# Side-chain changes in a minibinder against a cupin protein

The target is a cupin domain-containing protein from Chloroflexota.

Target sequence: MERIVTVYPGADGESRLIDVTTDQFAEIVNHIGEGPTRLNRSPSPSVDDYHNASRVQYVVHLAGTSEIEVADGTIKRLHPGDVLIAQDTTGHGHITRGIGDEPRVSLAVPLEKGTWLPAG

Starting binder sequence: SKEDELFEEIYRATIKSVIFLIKINSPGDKKKLKKQIEYIKEEFKEFFTDKQYKKAKKALEELEDKGLN

Predicted structure:
């Protein structure tokens, strides 16, 4: 089963990073946004220090391995087939790391502005 | 080759993602999803060889016809 993870802005300005169920993901992708889907190539190994999602989007990992880290110390690793729903367009953001030597490739699909999956 | 294996990995994951999106797509989002499929084809054209691109293009168009028309 593919892993689905979201990073979203908390009320305190700190990003939160949690696992998401398939049912929750299916609800989110009904909110496809404006703008282009992009195929991204990223180096590995690499570190992209704290940054925000450029837009609300979901990112299908196609090749290589990524790790996402947020300030509360939560780290989640994503492999090909796994999905990151990136919603933290504001606040402290998250770190993205490329793990290993395989080039990373992902497909980024835009979602409508907002926070689509409350953490409960 | 490694390049061919990388394409196949990316291709299969992309097709799986599109199948999923079509399966759960609401009637109101058909236009948006068709537009996203067009963007995916454009990205594959820039990213891969002509032979690889044509394979992906054909598969994506078949999925669109079957699932969105």
């Amino acid at each position: 089963m593919e892993r689905i993870v979201t990073v979203y802005p908390g009320a305190d300005g700190e990003s939160r990073l949690i696992d998401v169920t398939t049912d929750q993901f299916a609800e989110i992708v009904n909110h496809i946004g404006e703008g282009p889907t992009r195929l991204n190539r990223s180096p590995s190994p690499s570190v992209d220090d704290y940054h925000n999602a450029s837009r609300v989007q979901y990112v299908v990992h196609l090749a290589g391995t990524s790790e996402i880290e947020v300030a509360d110390g939560t780290i989640k690793r994503l492999h090909p087939g796994d999905v990151l729903i990136a919603q933290d367009t504001t606040g402290h953001g998250h770190i993205t790391r490329g793990i290993g030597d395989e080039p990373r490739v992902s497909l980024a699909v835009p979602l409508e502005k907002g926070t689509w999956l409350p953490a409960g | 080759s490694k390049e061919d294996e990388l394409f196949e990995e990316i291709y299969r994951a992309t097709i799986k993602s599109v199948i999923f999106l079509i399966k759960i797509n609401s009637p109101g989002d058909k236009k948006k999803l068709k537009k996203q499929i067009e963007y995916i084809k454009e990205e594959f054209k820039e990213f891969f060889t002509d032979k690889q691109y044509k394979k992906a293009k054909k598969a994506l168009e078949e999925l669109e016809d079957k699932g969105l028309n």

All structures and binding outcomes described here are computed predictions, and none is a measurement.

## Step 1: I10F+I40W

Problem: In binder helix 1, I10 rests against target L62 and V105, while I40 in helix 2 meets target L107. What happens when both become aromatic?

Solution: The pair is predicted to destabilize the complex greatly, so the starting design remains the baseline. The binder cannot be placed reliably, leaving its contacts unknown. One or both rings may be too bulky for the available space.

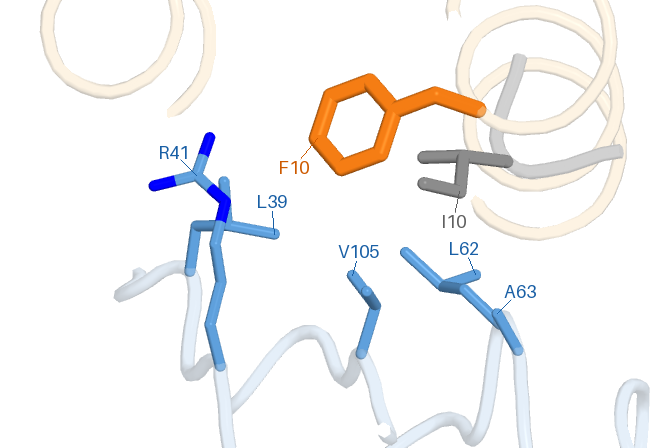
I10F near target L39, L62 and V105, with the old side chain gray, the new one orange and target residues blue. Throughout, dashed lines are the polar contacts of just the one model drawn; a bond that most other predictions lack is treated as absent in the text.

## Step 2: I10V+F47N

Problem: Binder I10 touches target L62 and V105, and F47 in helix 2 covers target L39, R41 and V105. How do two smaller residues fare?

Solution: Together they are predicted to stabilize the complex, and both enter the baseline. V10 keeps the same partners, while N47 only grazes target L39 and R41. Binder E3 gains a salt bridge to target R41 and binder L6 reaches target V105, though binder Q36 loses a hydrogen bond to the target G35 backbone. The reduced bulk may let helix 1 settle closer.

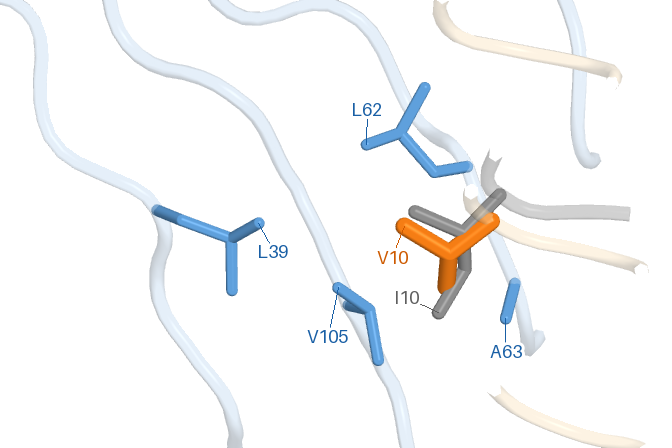
I10V beside target L62, A63 and V105.

## Step 3: E3M+E43D

Problem: Binder E3 and E43 form salt bridges with target R41 and R38, respectively. E43, in helix 2, also touches target L39 and hydrogen-bonds to its backbone. What follows from making one neutral and the other shorter?

Solution: This variant is predicted to destabilize the complex and is set aside. M3 still touches target R41 and D43 keeps the backbone bond, but both salt bridges disappear. Their loss probably outweighs the contacts that binder Q36 regains with target G35 and P110.

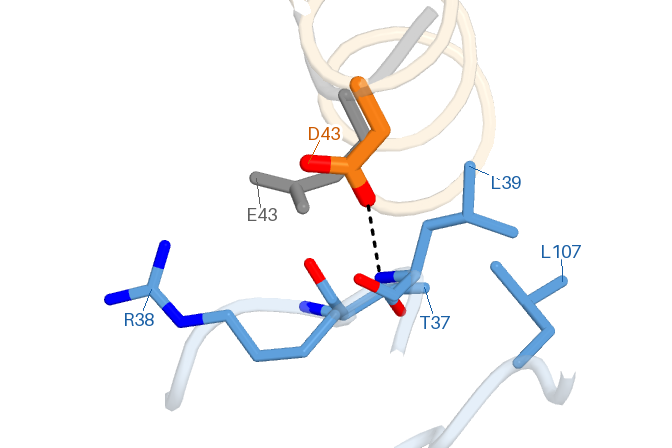
E43D alongside target T37, R38 and L39.

## Step 4: S17L+F44P

Problem: Binder S17 in helix 1 brushes target V60, and F44 in helix 2 leans on target L39. What do leucine and proline do here?

Solution: They are predicted to destabilize the complex severely, and the baseline stands. No dependable bound arrangement emerges. Proline is a likely culprit because it interrupts a helix's backbone hydrogen bonds, but crowding by L17 could also contribute.

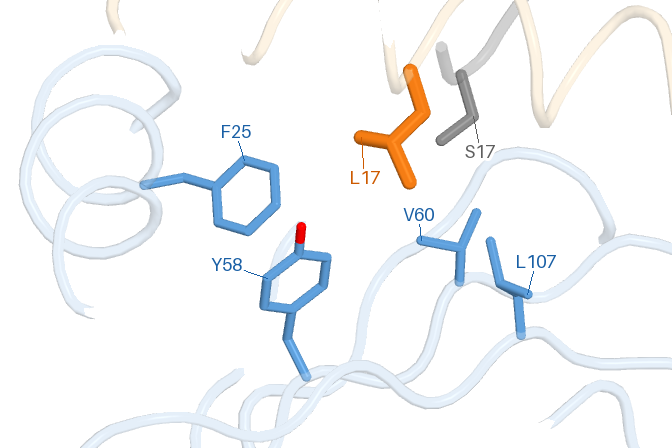
S17L among target F25, Y58, V60 and L107.

## Step 5: S26T+E43Y

Problem: Binder loop residue S26 lightly touches target N30, while binder E43 pairs with target R38 and bonds to the target L39 backbone. How does enlarging both affect the complex?

Solution: A large destabilization is predicted, and neither change is kept. T26 sits against target N30. Y43 touches target L39 but loses both the salt bridge and the backbone bond, and helix 1 loses contacts with target R41 and V105. Despite gains elsewhere, the tyrosine may shift the binder unfavorably.

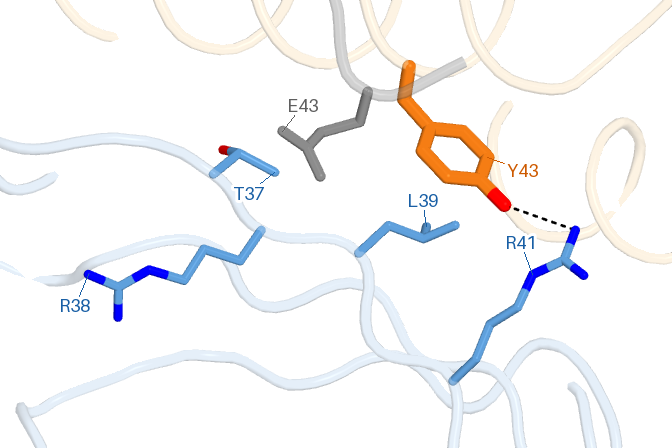
E43Y facing target R38, L39 and R41.

## Step 6: A13N

Problem: Binder A13 in helix 1 lies against target L62. What does a polar amide do beside this hydrophobic residue?

Solution: It is predicted to stabilize the complex and joins the baseline. N13 keeps the contact with target L62 and adds a hydrogen bond to its backbone, while binder L6 picks up target P103. The new bond plausibly explains the gain: even a hydrophobic residue offers polar backbone atoms.

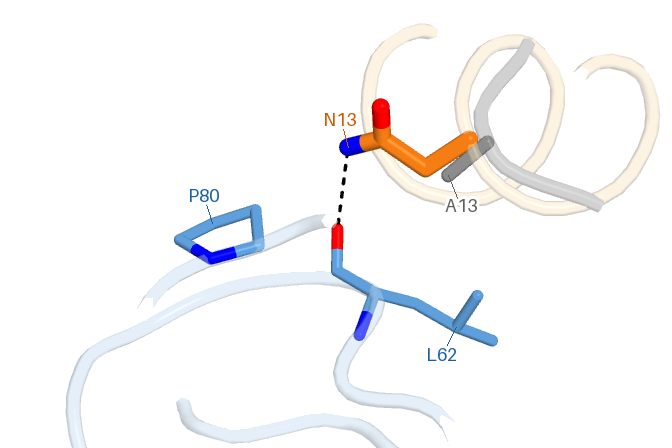
A13N with target L62 and P80.

## Step 7: V10S+F20V

Problem: In helix 1, binder V10 contacts target L62 and V105, and binder F20 contacts target T22 and F25. What is the effect of serine and valine in their places?

Solution: Predicted stability is about unchanged, so the baseline stays. S10 retains only target L62, and V20 scarcely reaches target F25. New contacts may compensate: binder E9 and S17 meet target P80 and V60, respectively, and the binder N47 backbone hydrogen-bonds to target R41.

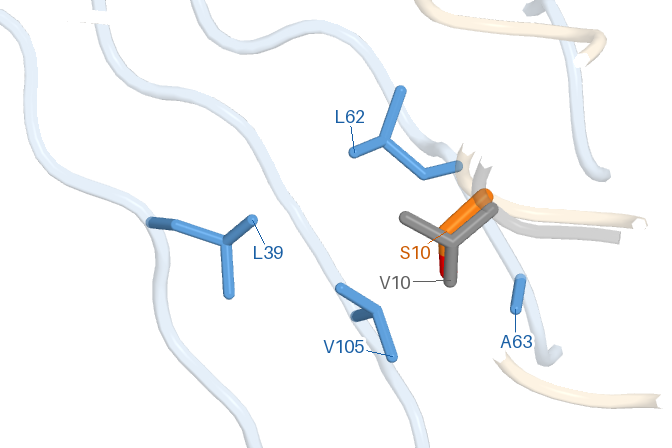
V10S near target L39, L62 and V105.

## Step 8: Y39W

Problem: Binder Y39 in helix 2 lies across target loop residues G35, P36 and T37. Does a larger ring system matter?

Solution: The complex is predicted to be about as stable as before, and Y39 is retained. W39 touches target P36 and T37 but not G35, so the extra surface appears to find no new partner.

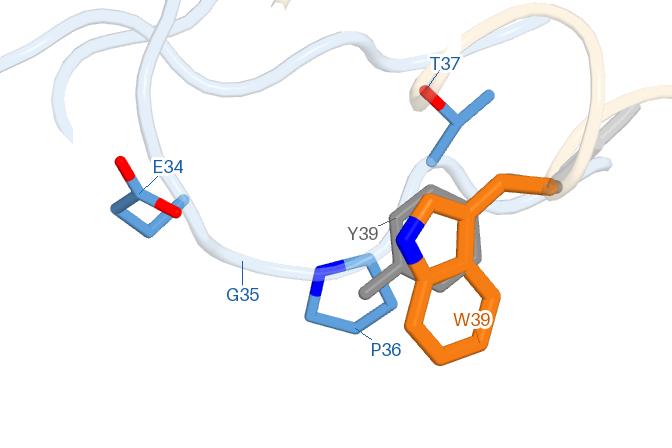
Y39W beside target G35, P36 and T37.

## Step 9: Y39D

Problem: What if the same binder tyrosine, spanning target G35 to T37, becomes a short acidic residue?

Solution: The change is predicted to neither stabilize nor destabilize the complex appreciably, and it is not adopted. D39 touches only target T37 but hydrogen-bonds to its backbone, which may offset the lost ring contacts.

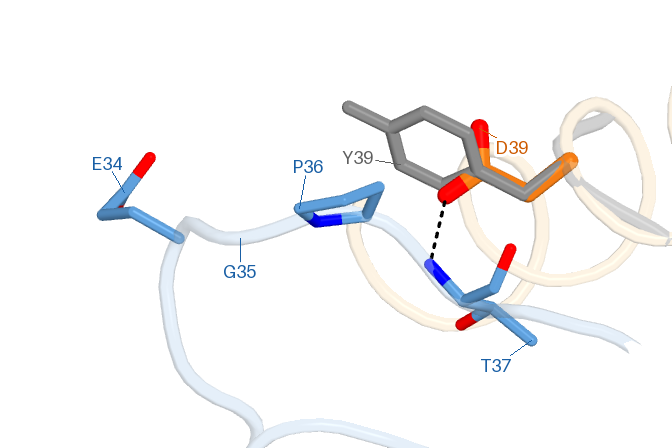
Y39D along the target loop from E34 to T37.

## Step 10: N25I+D29M

Problem: Binder loop residue N25 has no lasting target contact, and D29 in helix 2 just reaches target N30. What happens when both turn hydrophobic?

Solution: The combination is predicted to stabilize the complex and is carried forward. I25 skims target V29 and N30, M29 lies against target N30 and I32, and binder Q36 adds a hydrogen bond to the target G33 backbone. Better coverage of this partly nonpolar patch is a likely reason, although the two contributions cannot be separated here.

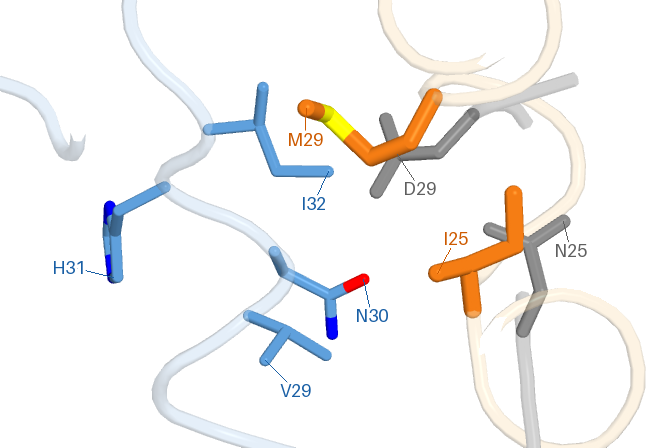
N25I+D29M near target V29, N30 and I32.

## Step 11: L6I+Q36N

Problem: Binder L6 in helix 1 meets target P103 and V105. Binder Q36 in helix 2 touches target I32 and P110 and hydrogen-bonds to target G33, G35 and T37. What comes of reshaping one and shortening the other?

Solution: Little difference in stability is predicted, and the baseline is kept. I6 makes only faint contact, and N36 retains just a hydrogen bond to target T37. The contacts do not explain why these losses cost so little.

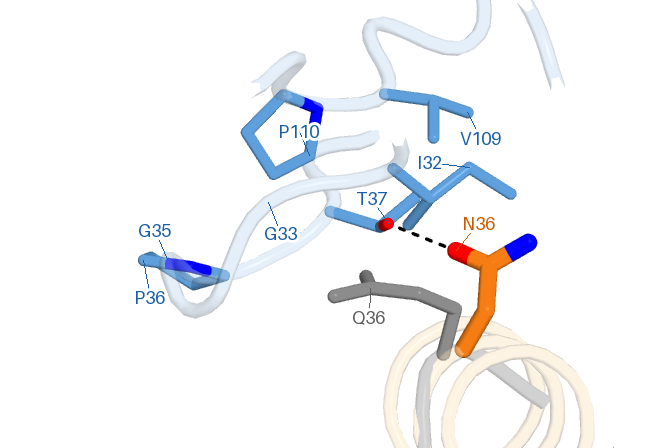
Q36N among target I32, G33, G35, T37 and P110.

## Step 12: E61D

Problem: Binder E61 in helix 3 makes no persistent contact with the target. How does a shorter acid compare?

Solution: Predicted stability holds level, and E61 stays. D61 keeps the charge and is likewise away from the target, which probably explains the result. A salt bridge between binder E43 and target R38 reappears without evident benefit.

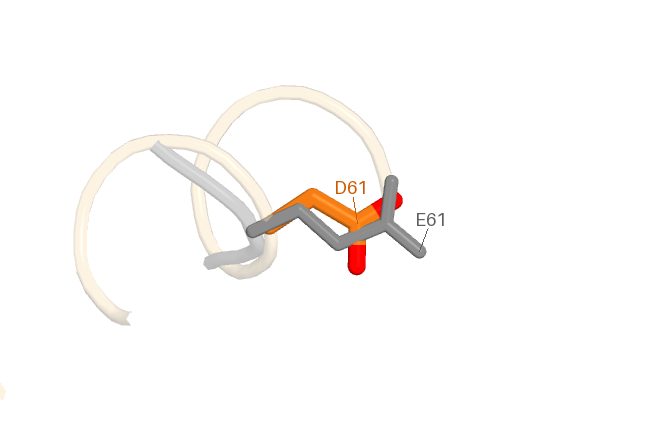
E61D, with no target residue close enough to draw.

## Step 13: M29N

Problem: Binder M29 rests on target N30 and I32. What does a smaller, polar side chain do there?

Solution: It leaves predicted stability much the same, so M29 remains. N29 gives up target I32 but hydrogen-bonds to both the backbone and side chain of target N30. Polar bonding seems able to substitute for nonpolar contact at this position.

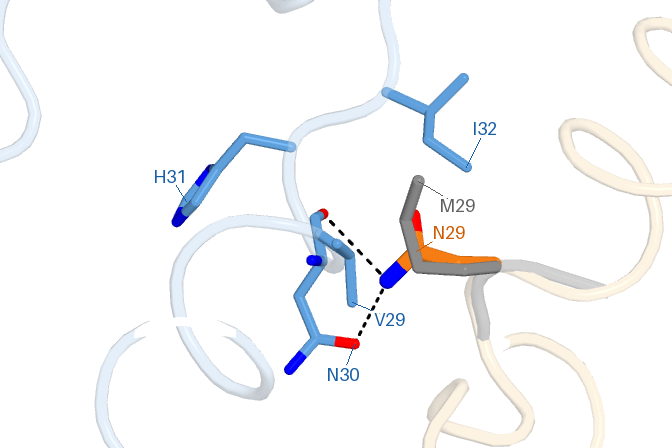
M29N next to target N30, H31 and I32.

## Step 14: F20L

Problem: Binder F20 sits against target T22 and F25. How does the complex respond to an aliphatic replacement?

Solution: The predicted effect is roughly neutral, and F20 is kept. L20 loses target T22 but still meets target F25. Together with step 7, this suggests that an aromatic ring is optional here.

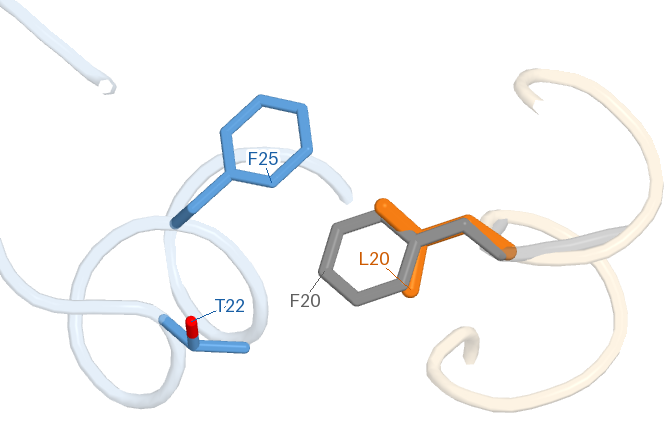
F20L with target T22 and F25.

## Step 15: Y39F

Problem: In the current baseline, binder Y39 touches target P36 and T37. What does removing its hydroxyl do?

Solution: The complex is predicted to be similarly stable, and the baseline is unaltered. F39 covers target G35, P36 and T37, while binder K35 gains a salt bridge to target E34. Since tryptophan and aspartate are also tolerated, this position appears undemanding.

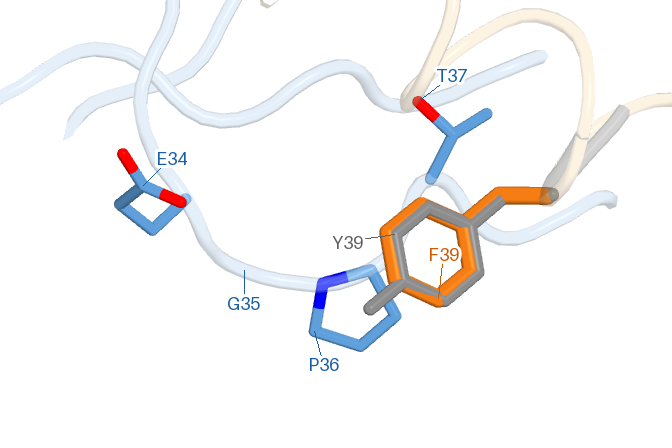
Y39F beside target E34, G35, P36 and T37.

## Step 16: L33V

Problem: Binder L33 in helix 2 has no consistent partner on the target. What happens with the smaller, beta-branched valine?

Solution: This change is predicted to stabilize the complex and enters the baseline. V33 itself only brushes target I32, but binder L21 now meets that residue, and binder I25 settles against target V29. The benefit is probably indirect, with valine letting its neighbors fit more closely.

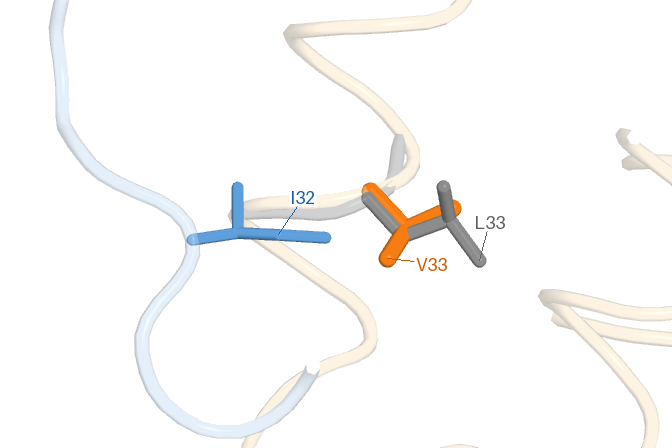
L33V near target I32.

## The resulting design

The best design of the series carries I10V+A13N+N25I+D29M+L33V+F47N. Relative to the start, these changes are predicted to stabilize the complex greatly, and the interface is modelled with confidence.

Final binder sequence: SKEDELFEEVYRNTIKSVIFLIKIISPGMKKKVKKQIEYIKEEFKENFTDKQYKKAKKALEELEDKGLN

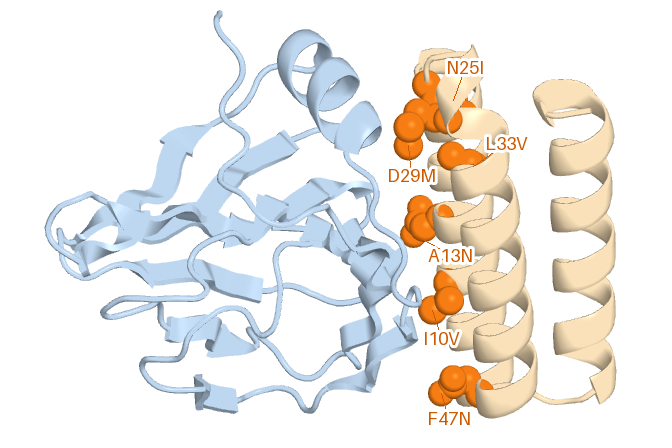
The whole final complex, with the target pale blue, the binder pale orange and side chains that differ from the start as orange spheres.

## What this target wants from a binder

The predictions favor modest nonpolar side chains, binder L6 and V10, over the target patch formed by L62, P103 and V105. A second hydrophobic group, binder L21, I24, I25 and M29, covers the target surface from F25 to I32, apparently helped by a compact valine at binder position 33. Binder I40 meets target L107.

Polar side chains are favored where they reach a backbone or an opposite charge: binder N13 at target L62, binder E43 at target R38 and L39, and binder E3 at target R41, with the small N47 nearby. Binder Q36 bonds extensively to the target loop, yet a shorter amide is tolerated. Binder positions 20, 29 and 39 also accept alternatives.

The predictions disfavor aromatic bulk at binder positions 10 and 40, leucine at 17 combined with proline at 44, and both variants that replace E43. Each of these warnings comes from paired changes, so blame on any single residue remains an inference.